Designing a nanobody against a Rhodococcus EthD domain-containing protein

How can one binder suit a surface that is both oily and charged? This largely helical site on an EthD domain-containing protein from Rhodococcus mixes aromatic rings and prolines with acidic and basic side chains. Covering nonpolar groups is generally favorable, but taking water away from a charge is costly unless a partner replaces it.

The target sequence: MVKVVALINARADISKKEFSDHWRNVHHDLVWELPGLLRYVQNHALEHTRDWPFDGMAELWFESNKAVSLAFSSPESEPMRADEKNFIGSMNWFLVEEVERRRPNPPFPATRGPR

The starting nanobody: QVQLVESGGALVQPGGSLRLSCAASGFTIKLASMRWYRQAPGKEREWVAAINTAGDRTTYEDSVKGRFTISRDDARNTVYLQMNSLKPEDTAVYYCAAPILTEDLADILSYEFTHWGQGTQVTVSS

Here is the predicted structure of the unmutated complex.
């Protein structure tokens, strides 16, 4: 299992709202066309008085490095790449392995009485 | 050396048809996803069409869907673009493109892996 993490910033000539709306409502359909994509999550930066270093982070899961290569070299990647020019000003990538941590000692079992 | 040579560009009237060819040398296209791009005067280069290695999956930019058809002939090492119902806005230099033959995933993800041809001019004017 391999995850592509993309750190993205909006184009300078559009608002953060325009960036977020296009990503949510238009671009996501094109991403799902990538062959071998198992899961896709969009992380939208929250509005804040600080300047966040990125406007968003995309997470894309694939079975293997080969699956990533096949997806991004496929003809289905081209509509997605073309659409990135409509809202993304800059993008940086890296590949990650997830290491999930779980609470070692969970709290009380959930209780639901008729009372 | 990898080389892509486009041909078939011409001056045509609106509603006309053209077939572009892209002859590849220095590599075999049967292992590569192939693409057409175009660049109109004063605009950025834009993707037009793509075809997978097997030839059974194709994608098109919205403005050309239903009018343009990409195809491949692996035996002749050639990619084609059939352009029908041509419009003045299709006027551009058309480029054939292939991935750089590399196993480096960073090159693939960065979109910098593509070999380009020299282009062929298509002009649609009455």
């Amino acid at each position: 299992m391999v995850k592509v993490v993309a750190l993205i910033n909006a184009r300078a000539d559009i608002s953060k709202k325009e960036f977020s709306d296009h990503w949510r409502n238009v671009h996501h359909d094109l991403v799902w066309e990538l062959p071998g994509l198992l899961r896709y999550v969009q992380n939208h930066a929250l509005e804040h008085t600080r300047d966040w270093p990125f406007d968003g982070m995309a997470e894309l899961w694939f079975e293997s490095n080969k699956a990533v290569s096949l997806a991004f070299s496929s003809p289905e990647s081209e509509p997605m790449r073309a659409d990135e020019k409509n809202f993304i000003g800059s993008m940086n990538w890296f590949l990650v392995e997830e290491v999930e941590r779980r609470r070692p000692n969970p709290p009380f079992p959930a209780t639901r009485g008729p009372r | 050396q990898v080389q892509l040579v486009e041909s078939g560009g011409a001056l045509v009237q609106p509603g006309g048809s053209l077939r572009l060819s892209c002859a590849a040398s220095g590599f075999t296209i049967k292992l590569a996803s192939m693409r057409w791009y175009r660049q109109a005067p004063g605009k950025e280069r834009e993707w037009v069409a793509a075809i997978n290695t097997a030839g059974d999956r194709t994608t098109y930019e919205d403005s050309v869907k239903g009018r343009f058809t990409i195809s491949r002939d692996d035996a002749r090492n050639t990619v084609y673009l059939q352009m029908n119902s041509l419009k003045p806005e299709d006027t551009a230099v058309y480029y054939c493109a292939a991935p750089i033959l590399t196993e480096d995933l960073a090159d693939i993800l960065s979109y910098e892996f593509t070999h380009w041809g020299q282009g062929t001019q298509v002009t649609v004017s009455s």

All structures and binding outcomes here are computed predictions, not measurements. Residues are numbered sequentially along each chain, not by an antibody scheme. Every substitution is in the binder, and each variant is made from and compared with the working design, the best so far.

1. Would Leu109 to Ile in CDR3 help or hurt the interaction? Neither, really, according to the prediction. Both isomers rest against target Phe72 and Trp93. Isoleucine adds contact with target Val68 and a backbone hydrogen bond to target Arg81 without clear benefit, so leucine stays.

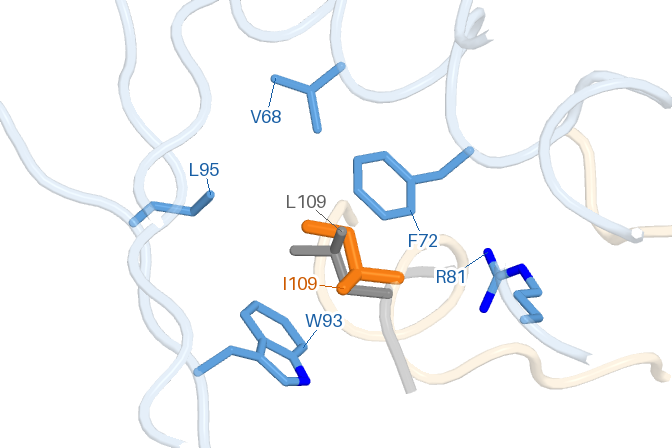
Leu109 to Ile near target Val68, Phe72 and Trp93, with the old side chain gray, the new one orange and target residues blue. The close-ups each come from a single predicted structure, whose polar contacts are dashed; the text counts only contacts that most of the models share.

2. Gain, loss or no change from Arg35 to Met in CDR1? A predicted loss. Arginine forms a salt bridge with target Glu78 and a hydrogen bond to the backbone of target Ser73. Methionine lacks both the charge and the donor groups, which may explain why the variant cannot be placed reliably on the target.

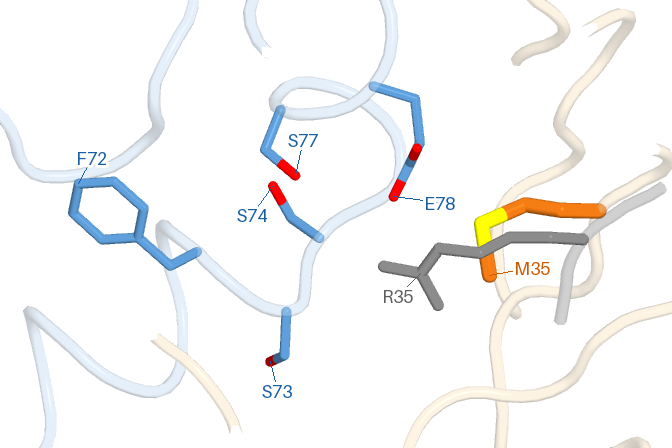
Arg35 to Met near target Ser73, Ser74 and Glu78.

3. How does Asn52 to Ser in CDR2 affect recognition of the target? Predicted recognition improves, and this becomes the working design. Both side chains lie against target Pro75, so the contacts alone do not explain the gain. The smaller serine may fit more easily beside the rigid ring.

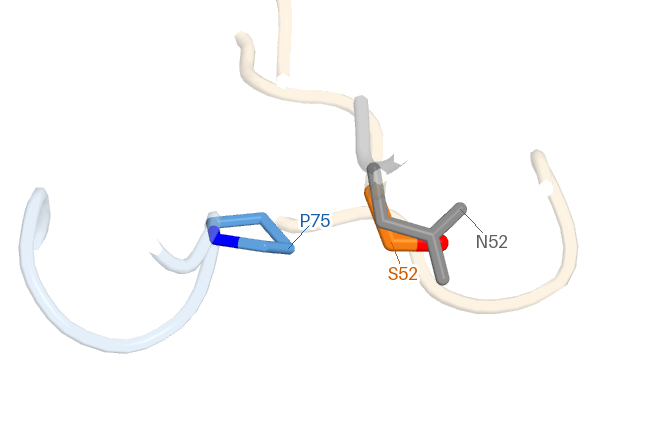
Asn52 to Ser beside target Pro75.

4. Where does a variant with Ile51 to Phe in CDR2 and Tyr111 to Asn in CDR3 stand? Behind the working design in predicted binding. Position 51 only grazes target Pro75 either way. Tyrosine hydrogen-bonds to target Glu78 and lies against target Arg81, while asparagine holds no lasting contact. The binder also shifts, gaining some packing but losing, among other contacts, the salt bridge from its Arg57 to target Glu76. Either substitution could be responsible.

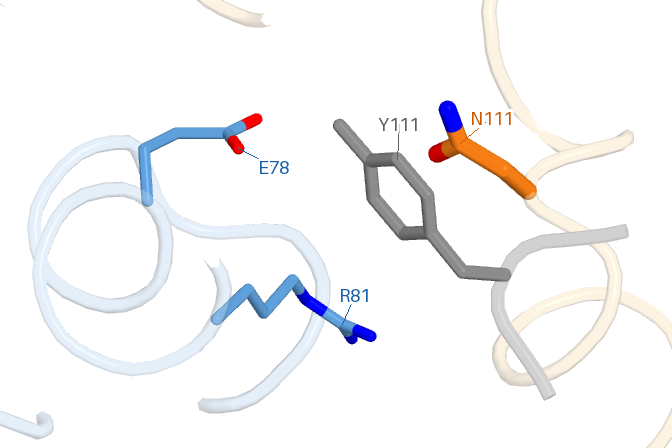
Tyr111 to Asn near target Glu78 and Arg81.

5. Would you keep or drop Ser110 to Thr in CDR3? Either way, since predicted binding hardly shifts. Serine skims target Arg81 and Trp93, and threonine only the latter. Binder Ala106 gains contact with that tryptophan to no evident advantage, and serine stays.

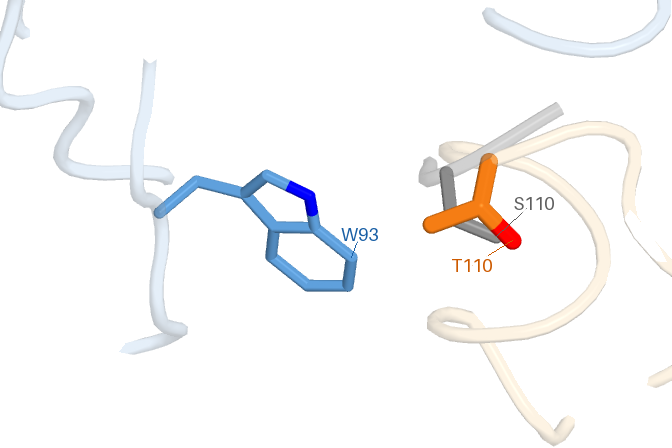
Ser110 to Thr near target Trp93.

6. Would Ala50 to Trp in CDR2, with Tyr111 to Lys, help or hurt? They hurt predicted binding badly, leaving no dependable model of the complex. Alanine sits against target Pro75, where a bulky indole may not fit. Lysine also replaces the tyrosine that engages target Glu78 and Arg81, so the blame cannot be divided.

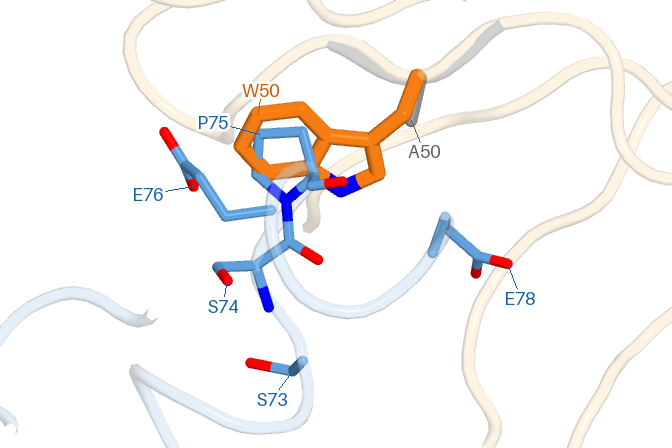
Ala50 to Trp, laid onto the earlier design's pose, near target Pro75, Glu76 and Glu78.

7. Gain, loss or no change from Ser33 to Arg in CDR1 with Ile108 to Arg in CDR3? A large predicted loss. Serine hydrogen-bonds to the backbone of target Ser73, and isoleucine covers target Ser69 and Phe72. The variant has no reliable placement, perhaps because a long, charged side chain crowds the first contact, disrupts the second, or both.

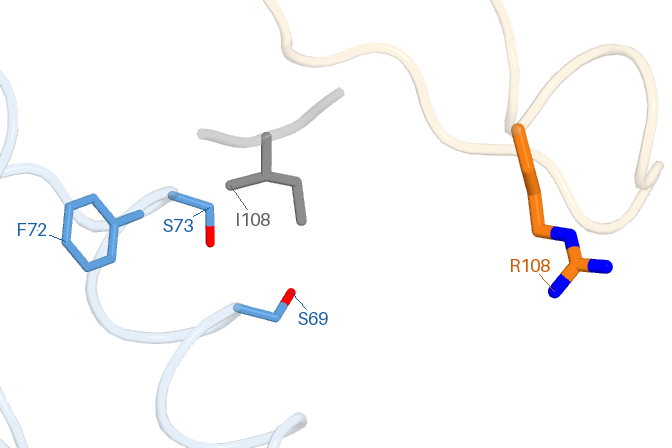
Ile108 to Arg, laid onto the earlier design's pose, near target Ser69, Phe72 and Ser73.

8. What do Ile51 to Val and Ser110 to Lys do to recognition? It looks essentially the same in the prediction, and neither is carried forward. Valine brushes target Pro75 as isoleucine does, while lysine gives up only faint contacts with target Arg81 and Trp93. Both positions seem peripheral.

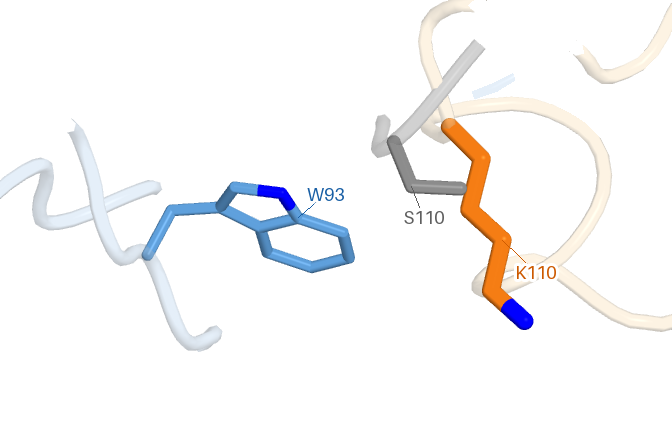
Ser110 to Lys near target Trp93.

9. Where does the Ser52 to Lys variant stand? Far behind the working design in predicted binding. Serine fits against target Pro75, whereas lysine yields no trustworthy arrangement of the two proteins. With serine also ahead of asparagine, limited room is a reasonable inference, though charge may matter too.

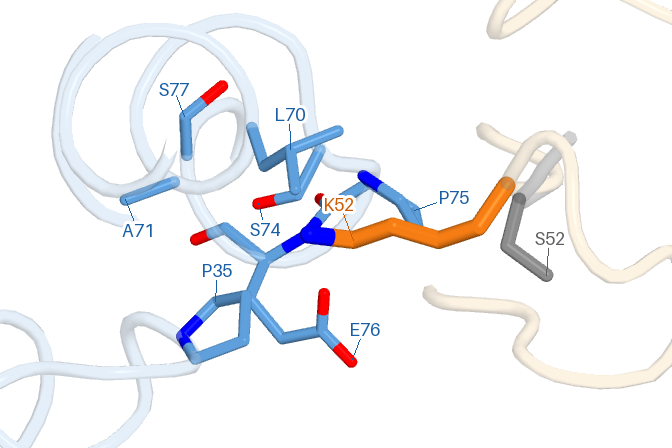
Ser52 to Lys, laid onto the earlier design's pose, near target Ser74, Pro75 and Glu76.

10. Would you keep or drop a variant with Pro99 to Ala and Tyr111 to Arg, both in CDR3? Keep it, because predicted binding improves greatly, making it the working design. Alanine lightly touches target Ser73, where proline has no stable contact. Arginine loses tyrosine's hydrogen bond to target Glu78 and lies against target Arg81, a pairing of like charges that hardly explains a gain. Elsewhere, binder Leu101 now meets target Leu70, and binder Thr102 gains a backbone hydrogen bond to target Ser69. Removing proline's backbone constraint may let the loop settle closer, but neither substitution is tested alone.

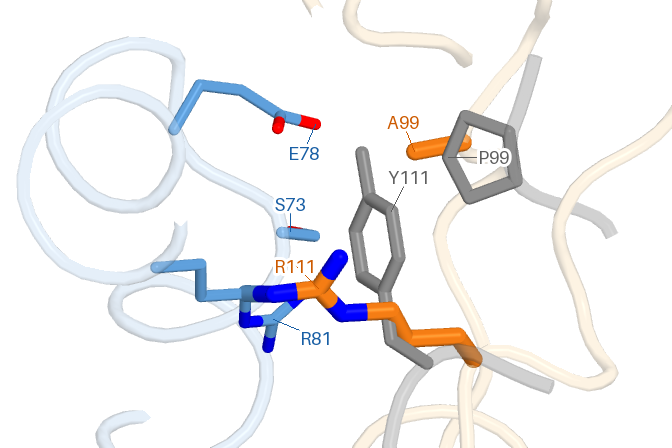
Pro99 to Ala and Tyr111 to Arg with target Ser73, Glu78 and Arg81.

11. Would Thr28 to Ser in CDR1 help or hurt? Neither, as modelled. Both residues lack lasting contact with the target, so losing a methyl group probably matters little. Threonine stays.

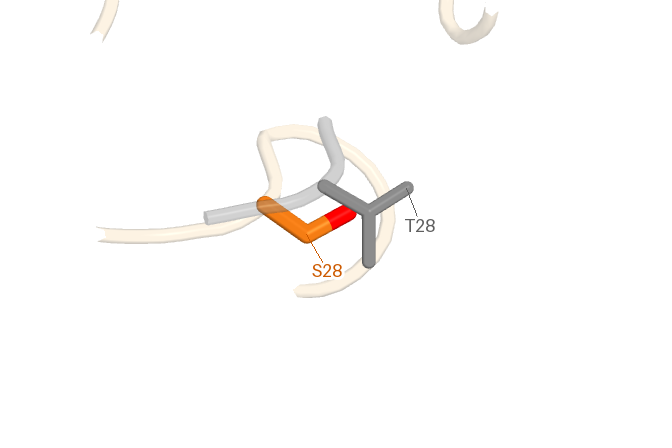
Thr28 to Ser, with no target residue close enough to draw.

12. Gain, loss or no change from Arg35 to Ser with Arg57 to Lys in CDR2? A large predicted loss, with no convincing bound arrangement. The arginines form salt bridges with target Glu78 and Glu76, respectively, and Arg35 also hydrogen-bonds to the target backbone at Ser73 and Ser74. Lysine keeps the charge, while serine loses both charge and reach. The methionine result makes position 35 the likelier cause without clearing position 57.

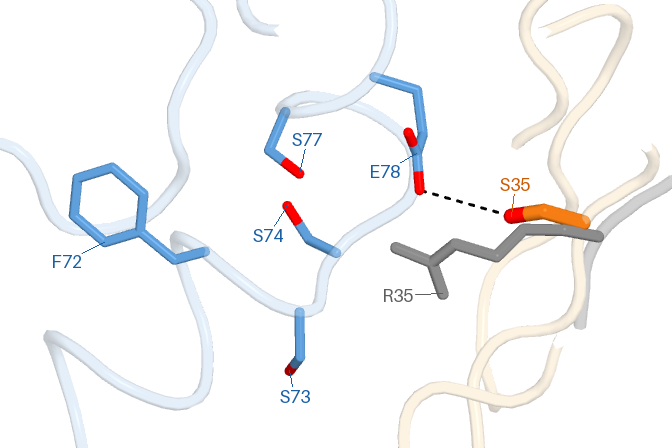
Arg35 to Ser near target Ser73, Ser74 and Glu78.

13. How does recognition respond to Lys30 to Arg in CDR1 with Ser110 to Thr? It is predicted to stay about level, and neither is adopted. Neither basic residue at position 30 engages the target steadily, and threonine loses only a glancing contact with target Trp93.

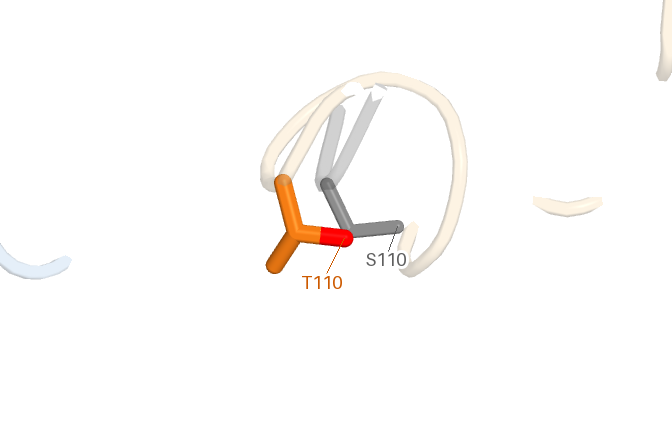
Ser110 to Thr, with no target residue close enough to draw.

14. Where does a variant with Ala50 to Met and Thr59 to Gly, both in CDR2, stand? Far behind in predicted binding, with its position on the target uncertain. Both original residues contact target Pro75, and threonine also hydrogen-bonds to its backbone and touches target Glu76 and Pro79. Methionine may crowd the proline, while glycine removes a side chain and may loosen the backbone. Their effects cannot be separated.

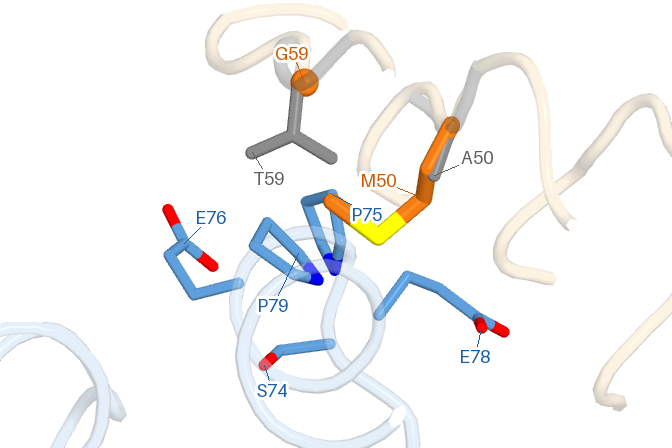
Ala50 to Met and Thr59 to Gly, laid onto the earlier design's pose, near target Pro75, Glu76 and Pro79.

15. Would you keep or drop Glu103 to Asp in CDR3? Either way, as computed binding is about the same. The charge is preserved and neither acid holds a persistent target contact. Glutamate stays.

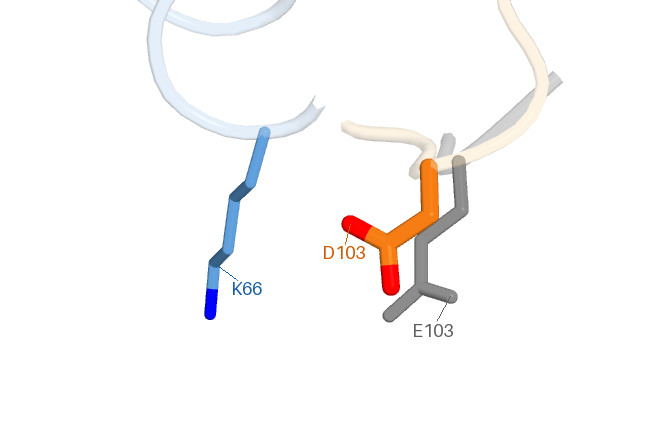
Glu103 to Asp with target Lys66.

16. Would Phe113 to Asp with Thr114 to Ile, both in CDR3, help or hurt? Neither, by prediction, so the working design stands. Before and after, position 113 merely skims target Ser73 and position 114 has no regular partner. A new salt bridge from binder Arg111 to target Glu78 brings no net gain.

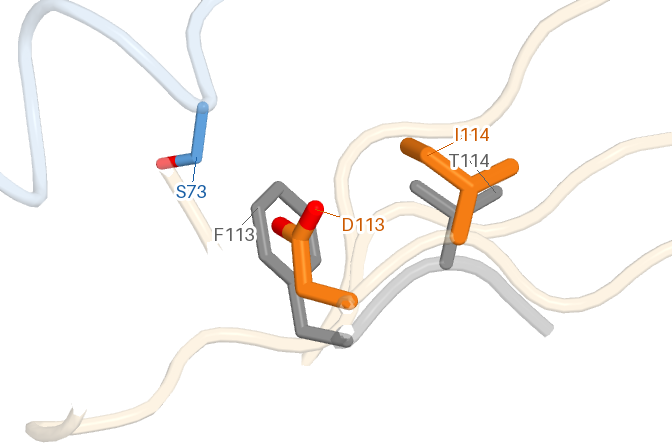
Phe113 to Asp and Thr114 to Ile with target Ser73.

17. Gain, loss or no change from Thr53 to Ser in CDR2 with Arg111 to Asn? No real predicted change, and neither is carried forward. Position 53 stays out of steady contact. Asparagine still lies against target Arg81, without the like charge, and binder Leu109 gains contact with target Leu95. Arginine therefore appears dispensable at position 111 in this design.

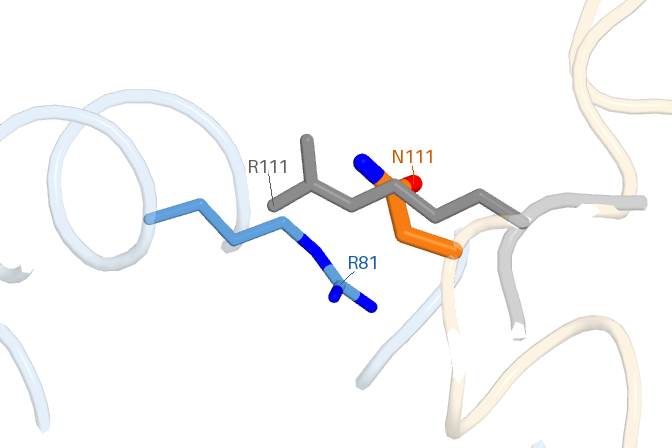
Arg111 to Asn beside target Arg81.

The best design overall carries Asn52 to Ser, Pro99 to Ala and Tyr111 to Arg. It is predicted to bind far better than the start, with moderate confidence in the modelled interface.

Its sequence: QVQLVESGGALVQPGGSLRLSCAASGFTIKLASMRWYRQAPGKEREWVAAISTAGDRTTYEDSVKGRFTISRDDARNTVYLQMNSLKPEDTAVYYCAAAILTEDLADILSREFTHWGQGTQVTVSS

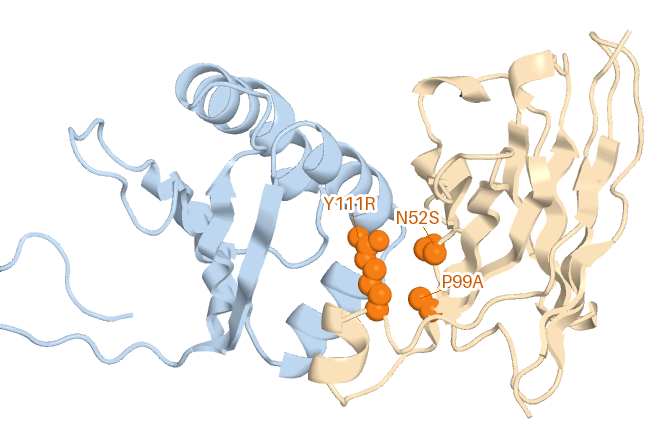
The final complex, with the target pale blue, the binder pale orange and side chains that differ from the start as orange spheres.

What does this target want from a binder? The predictions favor positive partners for its acids, with binder Arg35 at target Glu78 and binder Arg57 at target Glu76, although only Arg35 is tested alone. Binder Tyr37 and Trp47, never varied, also meet target Glu78. Around target Ser73 and Pro75, compact side chains are favored, namely binder Ser33, Ala50, Ser52 and Thr59, with the clearest evidence at position 52.

The favored CDR3 lays nonpolar Leu101, Leu105, Ile108 and Leu109 across target Val68, Leu70, Phe72, Trp93 and Leu95, and pairs binder Ala99 with arginine or, apparently, asparagine at position 111. Substitutions at the fringe offer little. The predictions argue against removing binder Arg35, adding bulk beside target Pro75 and, less certainly, placing a charge against target Phe72.